What is the target? It is a molybdenum-iron cluster-binding protein of the NifB/NifX family, from Sedimentibacter, and the sequence used here may be one domain of it. Proteins of this family take part in building the metal cofactor of nitrogenase.

Target sequence: MKIALPAGEKNMNSDVYESYGRSPYIFMYNSVTKESEFLDNSAVLNQGAAGIRVSQVVADNGVKVLIAPRCGENAQKILNNAEVLIYQSVPGTLQHNINEYFSDNLKLLNDFHPGFHGK

Where does the binder sit? The binder is a small protein of four helices, and it covers a patch of the target made of helices and the loops beside them. One side of the patch is a loop running through N46, Q47, G48 and A49, with R22 nearby. The middle is a helix carrying A50, I52, R53, Q56 and D60. The far side has E73 and N74 at the start of another helix, which continues to N81. The patch therefore mixes exposed backbone, a little nonpolar surface and charges of both signs.

Starting binder sequence: SLESISALIDILISLVASGNGKAAIEIIDIIERYLREEGASEEAIEKYKEFLDKDGDEDALLELFQ

This is the structural model for those sequences.
């Protein structure tokens, strides 16, 4: 499955970026192929509604899990419709948070059911 | 017109609530175009963008364009 995390640098040993929707990059990791990439999110930052826009990018990329420090309500609505699970990151690197996810050590942020959409 | 912008905001809220990000983004861009055509200042455009990022108060947004 594909996992996404906000990143400030193109480096797995950098920390998870503090703002999901405004991160310069989105780190993507495929747990089946073990391949990873950094998507450039900088163009979205100047357009407004960055949380909505990046969430649509995450959904369009077939991501199943987002690991982020927090996620705004409108971004969650977009991600919930795409059935993306959102886990709260812990302090540390992108690599550390991926390891914590696979160890079941991260808190789930969204509890979505079909038919329970926010505003 | 203000009535047109208000109708577009209502549509945007509904699209976001249903998780339709593609359509929501289109409406977001249309609203920005209308604001610029109505002569909105760059400060007002910036506040509109801040509203979009904060799940902003619709009434406060409408007041920006009075």

How does the starting binder hold on? From helix 1, V16 touches the target's I52 and N74. The backbones of G19, G21 and K22 hydrogen-bond to the target's N81 and Q56, and the side chain of K22 forms a salt bridge with D60. In helix 2, I25 rests on R53 and Q56, while D29 pairs with R53. In helix 3, K49 reaches the loop at N46, L52 covers A49, and D53 holds R22 and the backbone of A49 and A50. In the loop that follows, D55 hydrogen-bonds to N74 but lies near the like charge of E73.

How far can the outcomes be trusted? All structures and outcomes here are computed, not measured, so real binding could turn out differently. Each step is compared with the baseline, the best-ranked design up to that point.

## Step 1: F51A/L62K

What happens when F51 in helix 3 becomes alanine and L62 in helix 4 becomes lysine? The double mutant ranks better than the starting design and becomes the baseline. Neither residue has a steady contact with the target, before or after. The visible change is at the binder's D55, which now lies against the target's G72 and E73 and hydrogen-bonds to the backbone of E73. Both mutations remove exposed or buried nonpolar bulk away from the interface, so any help to binding is probably indirect, and the pair cannot be split.

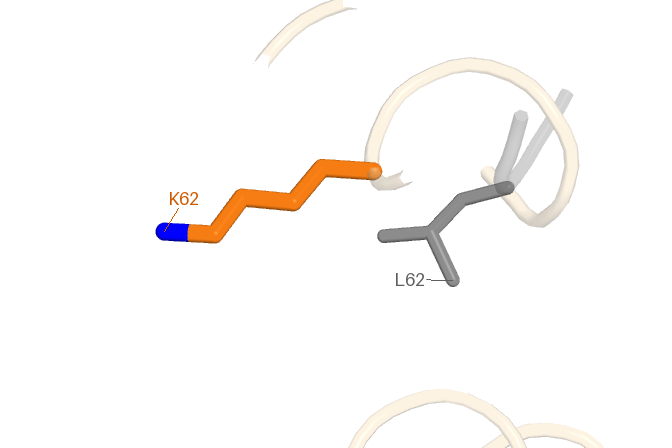
Close-up of L62K, with the old side chain in gray, the new one in orange and the target's residues in blue wherever they are drawn; the old binder is laid onto the new pose, and no target residue is close enough to appear. Only one of the repeated predictions is pictured each time, with dashes for its possible hydrogen bonds; only those that persist from model to model count as bonds in the text.

## Step 2: A17Y/L52I

Can tyrosine replace A17 near the end of helix 1 while isoleucine replaces L52 in helix 3? This pair ranks worse, and the baseline stays. Y17 only brushes the target's K77, just as A17 does, so the larger ring earns no firm contact. I52 still covers the target's A49, as L52 does. Elsewhere, the binder's V16 loses its touch on the target's I52. That lost nonpolar contact may be part of the cost, but the contacts do not show which mutation is responsible.

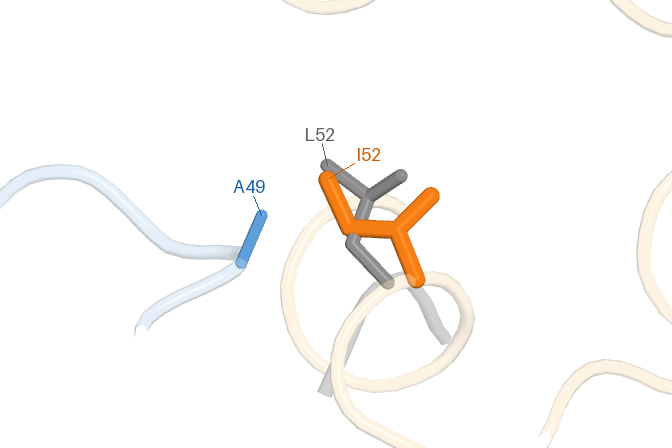
Close-up of L52I, with the target's A49 drawn.

## Step 3: D29Y/L52V

What if D29 in helix 2 becomes tyrosine and L52 becomes valine? Predicted affinity decreases by a large margin, so the baseline is kept. D29 pairs with the target's R53, and Y29 makes no steady contact at all. V52 still touches A49. The binder's I25 also loses the target's I52, and D55 loses a hydrogen bond to the backbone of N74. A likely reason is that tyrosine has no negative charge to offer R53, though the smaller side chain at 52 may add to the damage.

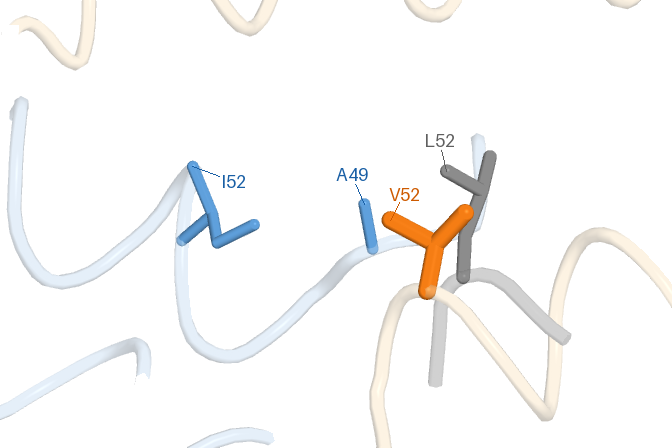
Close-up of L52V, with the target's A49 and I52 drawn.

## Step 4: K22L/D55Q

Do two charged residues, K22 at the start of helix 2 and D55 in the loop after helix 3, tolerate uncharged replacements? Together, K22L and D55Q rank lower than the baseline, which does not change. L22 keeps the backbone hydrogen bond to the target's Q56 and the contact with its side chain, but loses the salt bridge with D60. Q55 has only a glancing contact with E73, where D55 hydrogen-bonds to the backbone of E73 and N74. V16 and I25 also come away from I52. The loss of hydrogen bonds at 55 plausibly matters, but the two mutations are not separated.

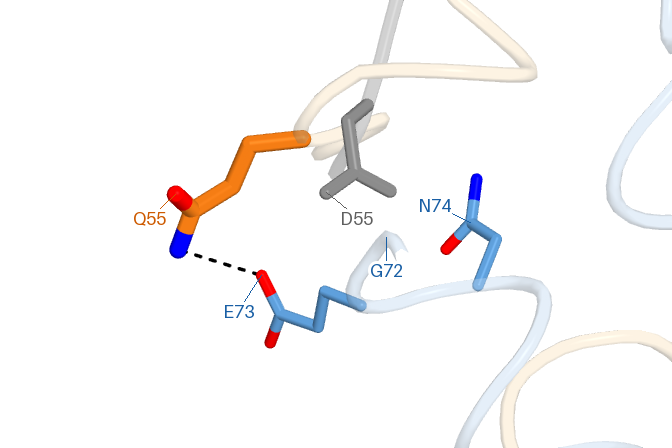
Close-up of D55Q, with the target's G72, E73 and N74 drawn.

## Step 5: D53V/D55Y

How does the end of helix 3 respond when D53 becomes valine and D55, just beyond it, becomes tyrosine? The result ranks far worse, and the baseline stands. In the baseline, D53 pairs with the target's R22 and hydrogen-bonds to the backbone of A49 and A50, while D55 holds the backbone of E73 and N74. The model cannot place the double mutant reliably, so its new contacts cannot be read. Valine can neither pair with an arginine nor hydrogen-bond through its side chain, which may explain much of the drop.

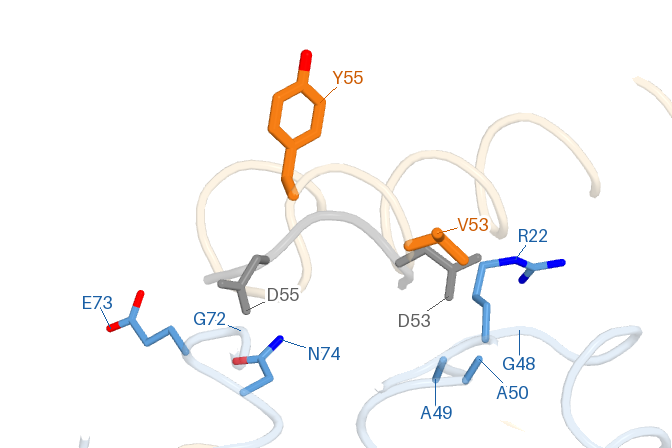
Close-up of D53V and D55Y, with the target's R22, G48, A49, A50, G72, E73 and N74 drawn.

## Step 6: G19A/L52F

Is there room for a methyl group at G19, in the loop between helices 1 and 2, and for a phenylalanine at 52? By prediction, affinity decreases greatly, and the baseline remains. G19 normally hydrogen-bonds through its backbone to the target's N81, and L52 covers A49. With both mutations, no dependable placement of the binder emerges. Both new side chains are larger than the old ones, so crowding is a reasonable guess, but neither can be blamed alone.

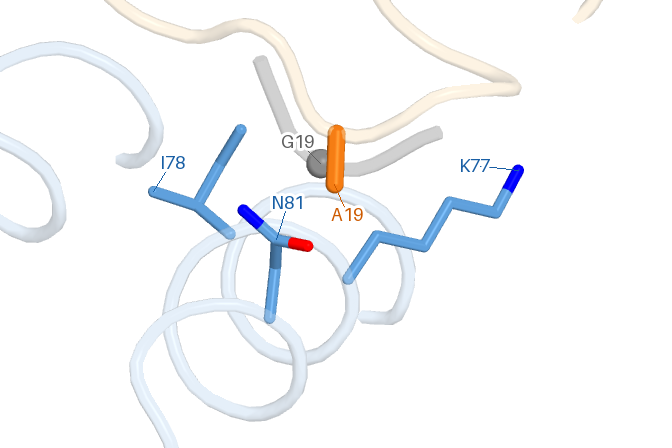
Close-up of G19A, with the target's K77, I78 and N81 drawn.

## Step 7: D29E/D55E

Does it matter if both aspartates, D29 and D55, become the longer glutamate? The double mutant ranks about level with the baseline, which is not replaced. E29 keeps the salt bridge with the target's R53. E55 still touches G72 but gives up the hydrogen bonds to the backbone of E73 and N74. Because glutamate carries the same charge as aspartate, the pairing with R53 probably survives the extra length. The lost bonds at 55 show no clear cost in this pairing.

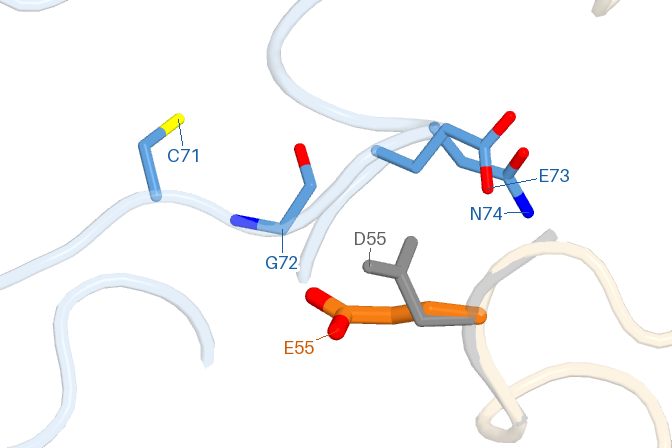
Close-up of D55E, with the target's C71, G72, E73 and N74 drawn.

## Step 8: S18Q/A44L

What do a glutamine at S18, at the end of helix 1, and a leucine at A44, in helix 3, do? The pair ranks higher and becomes the new baseline. Position 18 grazes the target's N81 both before and after, and position 44 has no steady target contact in either design. The interface contacts therefore do not explain the gain. Leucine is larger and more nonpolar than alanine, so it may steady the binder's own fold, but that remains a guess.

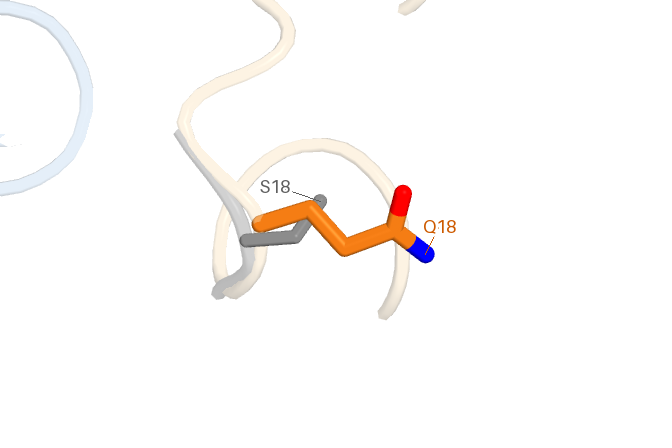
Close-up of S18Q, with no target residue close enough to be drawn.

## Step 9: D10S/D59E

Can changes well away from the target matter, here D10S in helix 1 and D59E in helix 4? Predicted affinity increases, and this design is carried forward as the baseline. Neither position has a steady target contact before or after. The binder's D55 rearranges instead: it now hydrogen-bonds to N74 itself and lies against it, keeps its bond to the backbone of E73, and gives up its contacts with G72 and E73 and its bond to the backbone of N74. The new contact with N74 may help, though what links it to these distant mutations is not visible.

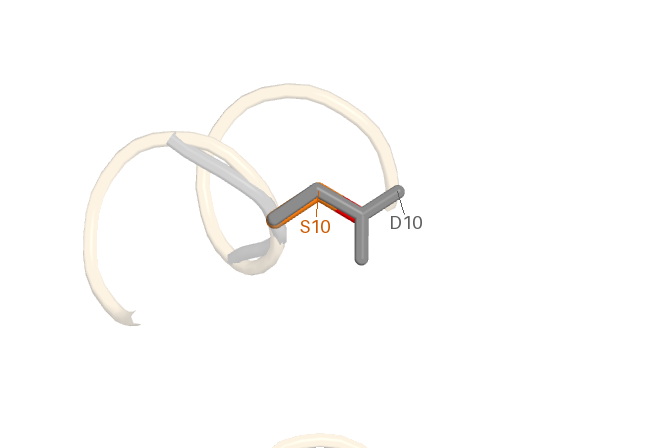
Close-up of D10S, with no target residue close enough to be drawn.

## Step 10: Y34K/E59D

What if Y34 in helix 2 becomes lysine while E59 returns to the aspartate of the starting design? This version ranks far worse, and the baseline holds. Neither residue has a steady target contact in either design. Even so, the binder's D55 loses its hydrogen bond and contact with N74, and D53 no longer touches G48. Exchanging an aromatic ring for a charged chain may disturb the binder's own packing, but the contacts cannot confirm it.

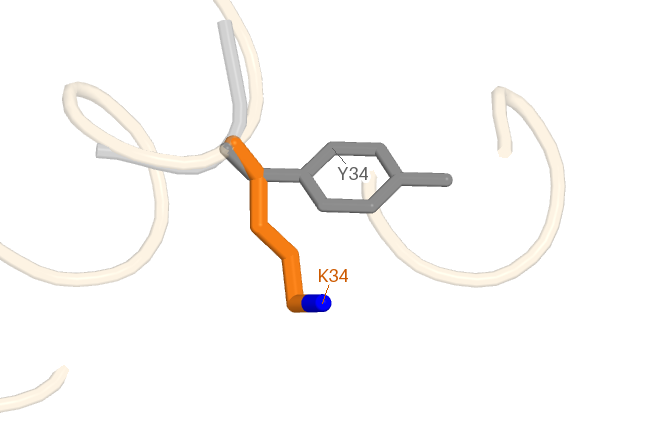
Close-up of Y34K, with no target residue close enough to be drawn.

## Step 11: G19A/D55S

How does alanine at G19 fare beside a small serine at D55? The pair ranks far lower, leaving the baseline in place. A19 keeps the backbone hydrogen bond to the target's N81, but S55 makes no steady contact, and the whole binder shifts. V16 leaves N74, G21 loses its backbone bond to Q56, and I25 leaves I52. New contacts with K77 and I78, from S14, A17 and Q18, do not make up for this in the prediction. Serine lacks the charge and reach of aspartate, which may loosen that end, while the part played by G19A stays unclear.

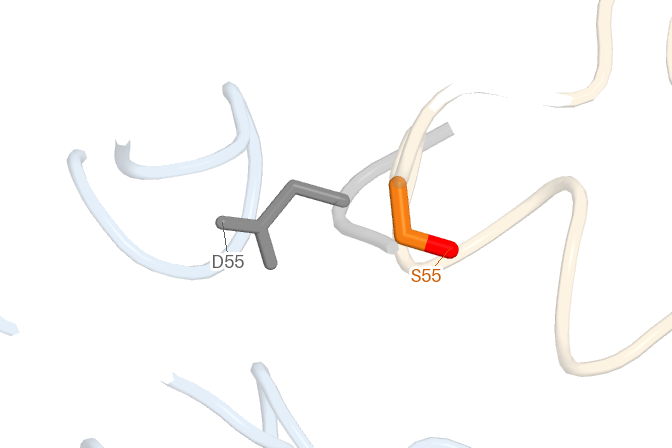
Close-up of D55S, with the old binder laid onto the new pose and no target residue close enough to be drawn.

## Step 12: S4D/K22E

Does K22 need its positive charge, if it becomes glutamate while S4, far up helix 1, becomes aspartate? The double mutant ranks about even with the baseline, which stays as it is. Position 4 has no steady target contact either way. E22 keeps its backbone hydrogen bond to the target's Q56 but loses the side-chain contact there and the salt bridge with D60, since two acids cannot pair by charge. The level result suggests that this salt bridge contributes little, unless S4D hides a cost.

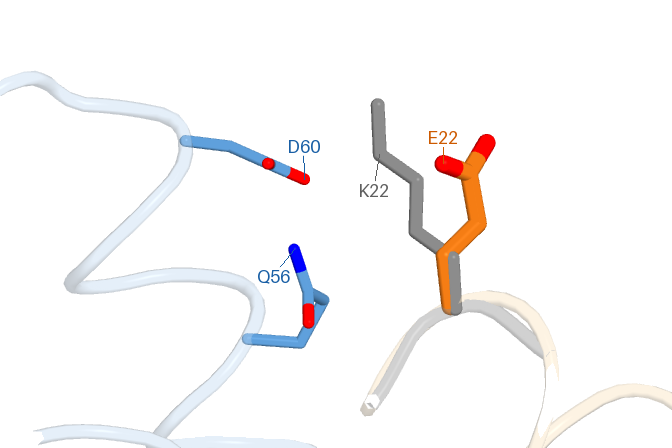
Close-up of K22E, with the target's Q56 and D60 drawn.

## Step 13: A17E/Q18R

Can charge at the end of helix 1 reach the target's K77, with A17 as glutamate and Q18 as arginine? The design ranks much the same as the baseline, so nothing is carried forward. E17 does form a salt bridge with K77, where A17 has only a slight contact. R18 skims N81, as Q18 does. An exposed salt bridge often adds little, because both charges must give up water to form it, and that may be the case here.

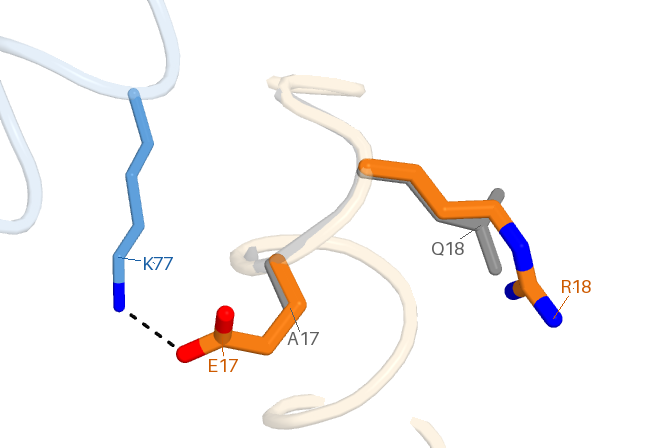
Close-up of A17E and Q18R, with the target's K77 drawn.

## Step 14: D29A/K49R

What follows when D29 loses its charge to alanine and K49, in helix 3, becomes arginine? The pair ranks worse, and the baseline is kept. A29 makes no steady contact, so the salt bridge with the target's R53 is gone, and I25 also leaves I52. R49 still lies against Q47 and G48 but loses the hydrogen bond to the backbone of N46. Leaving R53 without a charge partner is a probable cost, and the change at 49 may add its own.

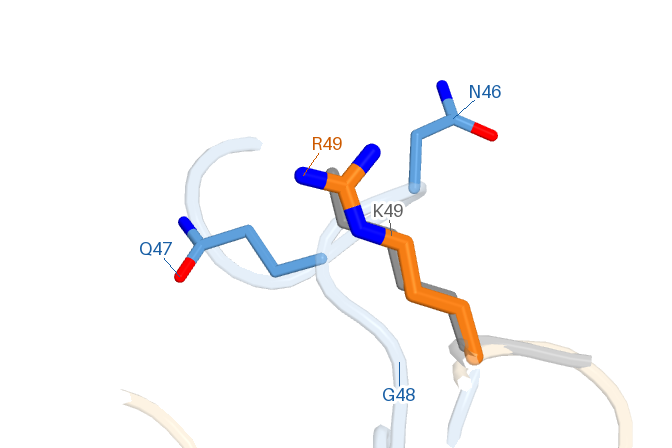
Close-up of K49R, with the target's N46, Q47 and G48 drawn.

## Step 15: Q18S/D53E

Is glutamate as good as aspartate at D53, when Q18 also goes back to serine? Predicted affinity decreases sharply, and the baseline does not move. S18 has only a faint contact with N81, like Q18. E53 keeps its hydrogen bonds to the backbone of A49 and A50 but loses the salt bridge with the target's R22 and the contact with G48. Nearby, D55 leaves N74 and comes up against the like charge of E73. The longer acid may fit this spot less well.

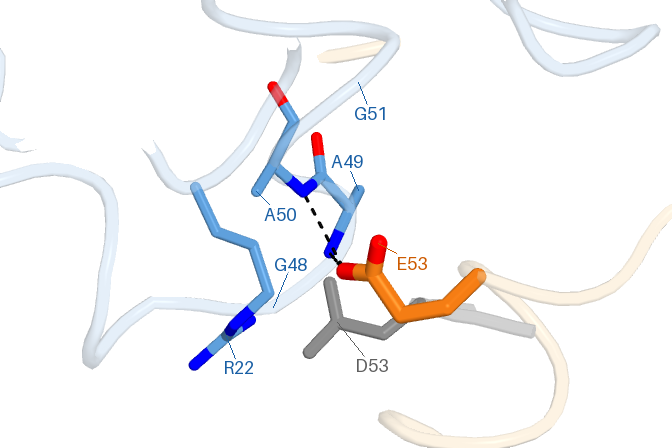
Close-up of D53E, with the target's R22, G48, A49, A50 and G51 drawn.

## Step 16: I25L/L52K

What becomes of the nonpolar contacts if I25 in helix 2 turns into leucine and L52 into lysine? This combination ranks far worse, and the baseline survives. I25 rests on the target's I52, R53 and Q56, and L52 covers A49. For the mutant, the modelled position is too uncertain to read contacts from. Putting a charge where a nonpolar side chain meets an alanine is a likely problem, but I25L could also contribute.

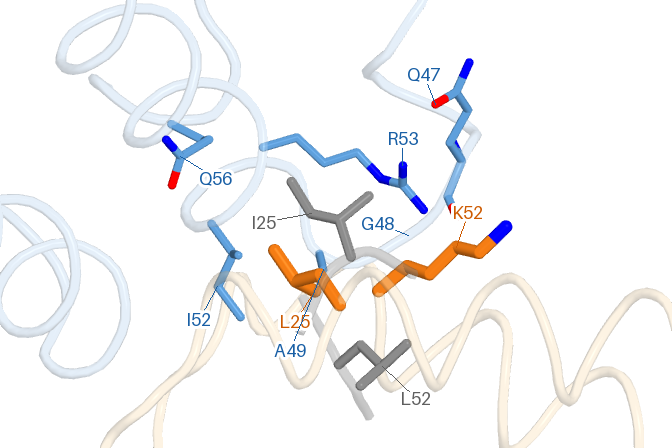
Close-up of I25L and L52K, with the variant laid onto the earlier design's pose and the target's Q47, G48, A49, I52, R53 and Q56 drawn.

## Step 17: G19D/D55M

Would an acid at G19 and a nonpolar methionine at D55 suit the two loops? Together they rank far below the baseline, which remains. G19 gives a backbone hydrogen bond to the target's N81, and D55 hydrogen-bonds to N74 and to the backbone of E73. The mutant has no trustworthy placement, so the fate of these contacts is unknown. Methionine cannot replace the charged hydrogen bonds of aspartate, which may account for part of the loss.

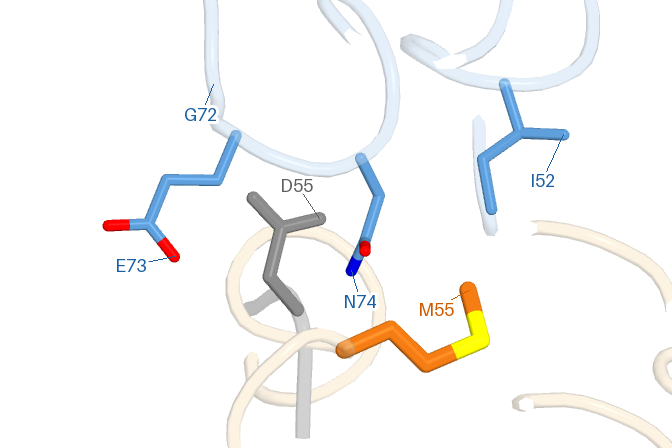
Close-up of D55M, with the target's I52, G72, E73 and N74 drawn.

## Step 18: Q18L/D53E

How does glutamate at D53 behave when position 18 is leucine? The design ranks worse than the baseline, which is not replaced. L18 adds no more than a light touch on N81. This time E53 keeps both the salt bridge with the target's R22 and the hydrogen bonds to the backbone of A49 and A50, but it loses the contact with G48. Glutamate's extra length may again be a slightly poor fit, though leucine at 18 could share the cost.

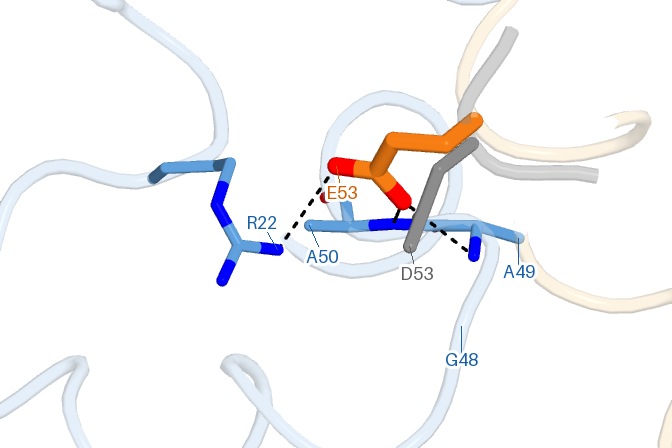
Close-up of D53E, with the target's R22, G48, A49 and A50 drawn.

## The overall best

Which design comes out on top? It is the baseline set at step 9, which carries F51A, L62K, S18Q, A44L, D10S and D59E together and ranks far better than the starting design.

Final binder sequence: SLESISALISILISLVAQGNGKAAIEIIDIIERYLREEGASEELIEKYKEALDKDGDEEALKELFQ

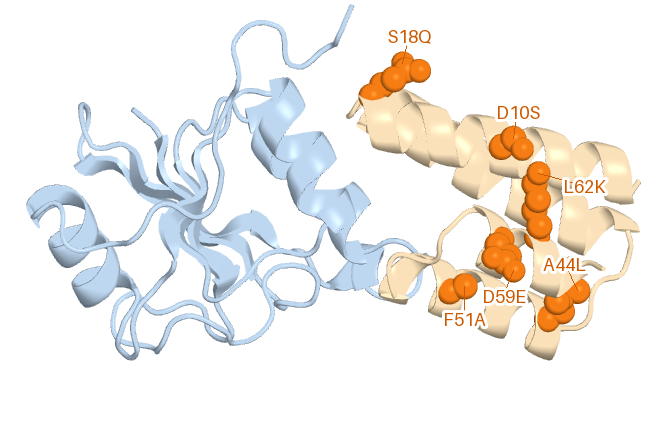
The whole final complex, with the target in pale blue, the binder in pale orange and the side chains that differ from the start shown as orange spheres.

## What this target wants from a binder

Which positions carry the interface? The predictions favor an acid at 29 to pair with the target's R53: glutamate holds level there, while tyrosine and alanine both appear in designs that rank lower. At 53 they favor aspartate, which serves R22 and the backbone of A49 and A50 together. Glutamate ranks lower in both trials and valine does far worse, though each came with a second mutation. At 55 an acid again looks best, with glutamate tolerated once and glutamine, serine, tyrosine and methionine all in lower-ranked designs.

What kind of side chain do the other positions need? Leucine at 52 is favored over A49, since isoleucine, valine, phenylalanine and lysine all appear in designs that fall behind, never alone. Glycine at 19 looks safest, as both alanine and aspartate there come with large losses, again in company. Isoleucine at 25 and lysine at 49 make useful contacts, but each was changed only once, alongside another mutation. Position 22 is more forgiving: its backbone bond to Q56 persists in the variants, and glutamate is tolerated.

What is best avoided? The predictions speak against removing the acids that face R53 and R22, and against adding bulk or charge at 19 or 52. They also give little reward for chasing K77 from the end of helix 1. Finally, every mutation in the best design lies at a position with little or no steady target contact, so residues outside the interface deserve attention too, even where the reason for their effect stays hidden.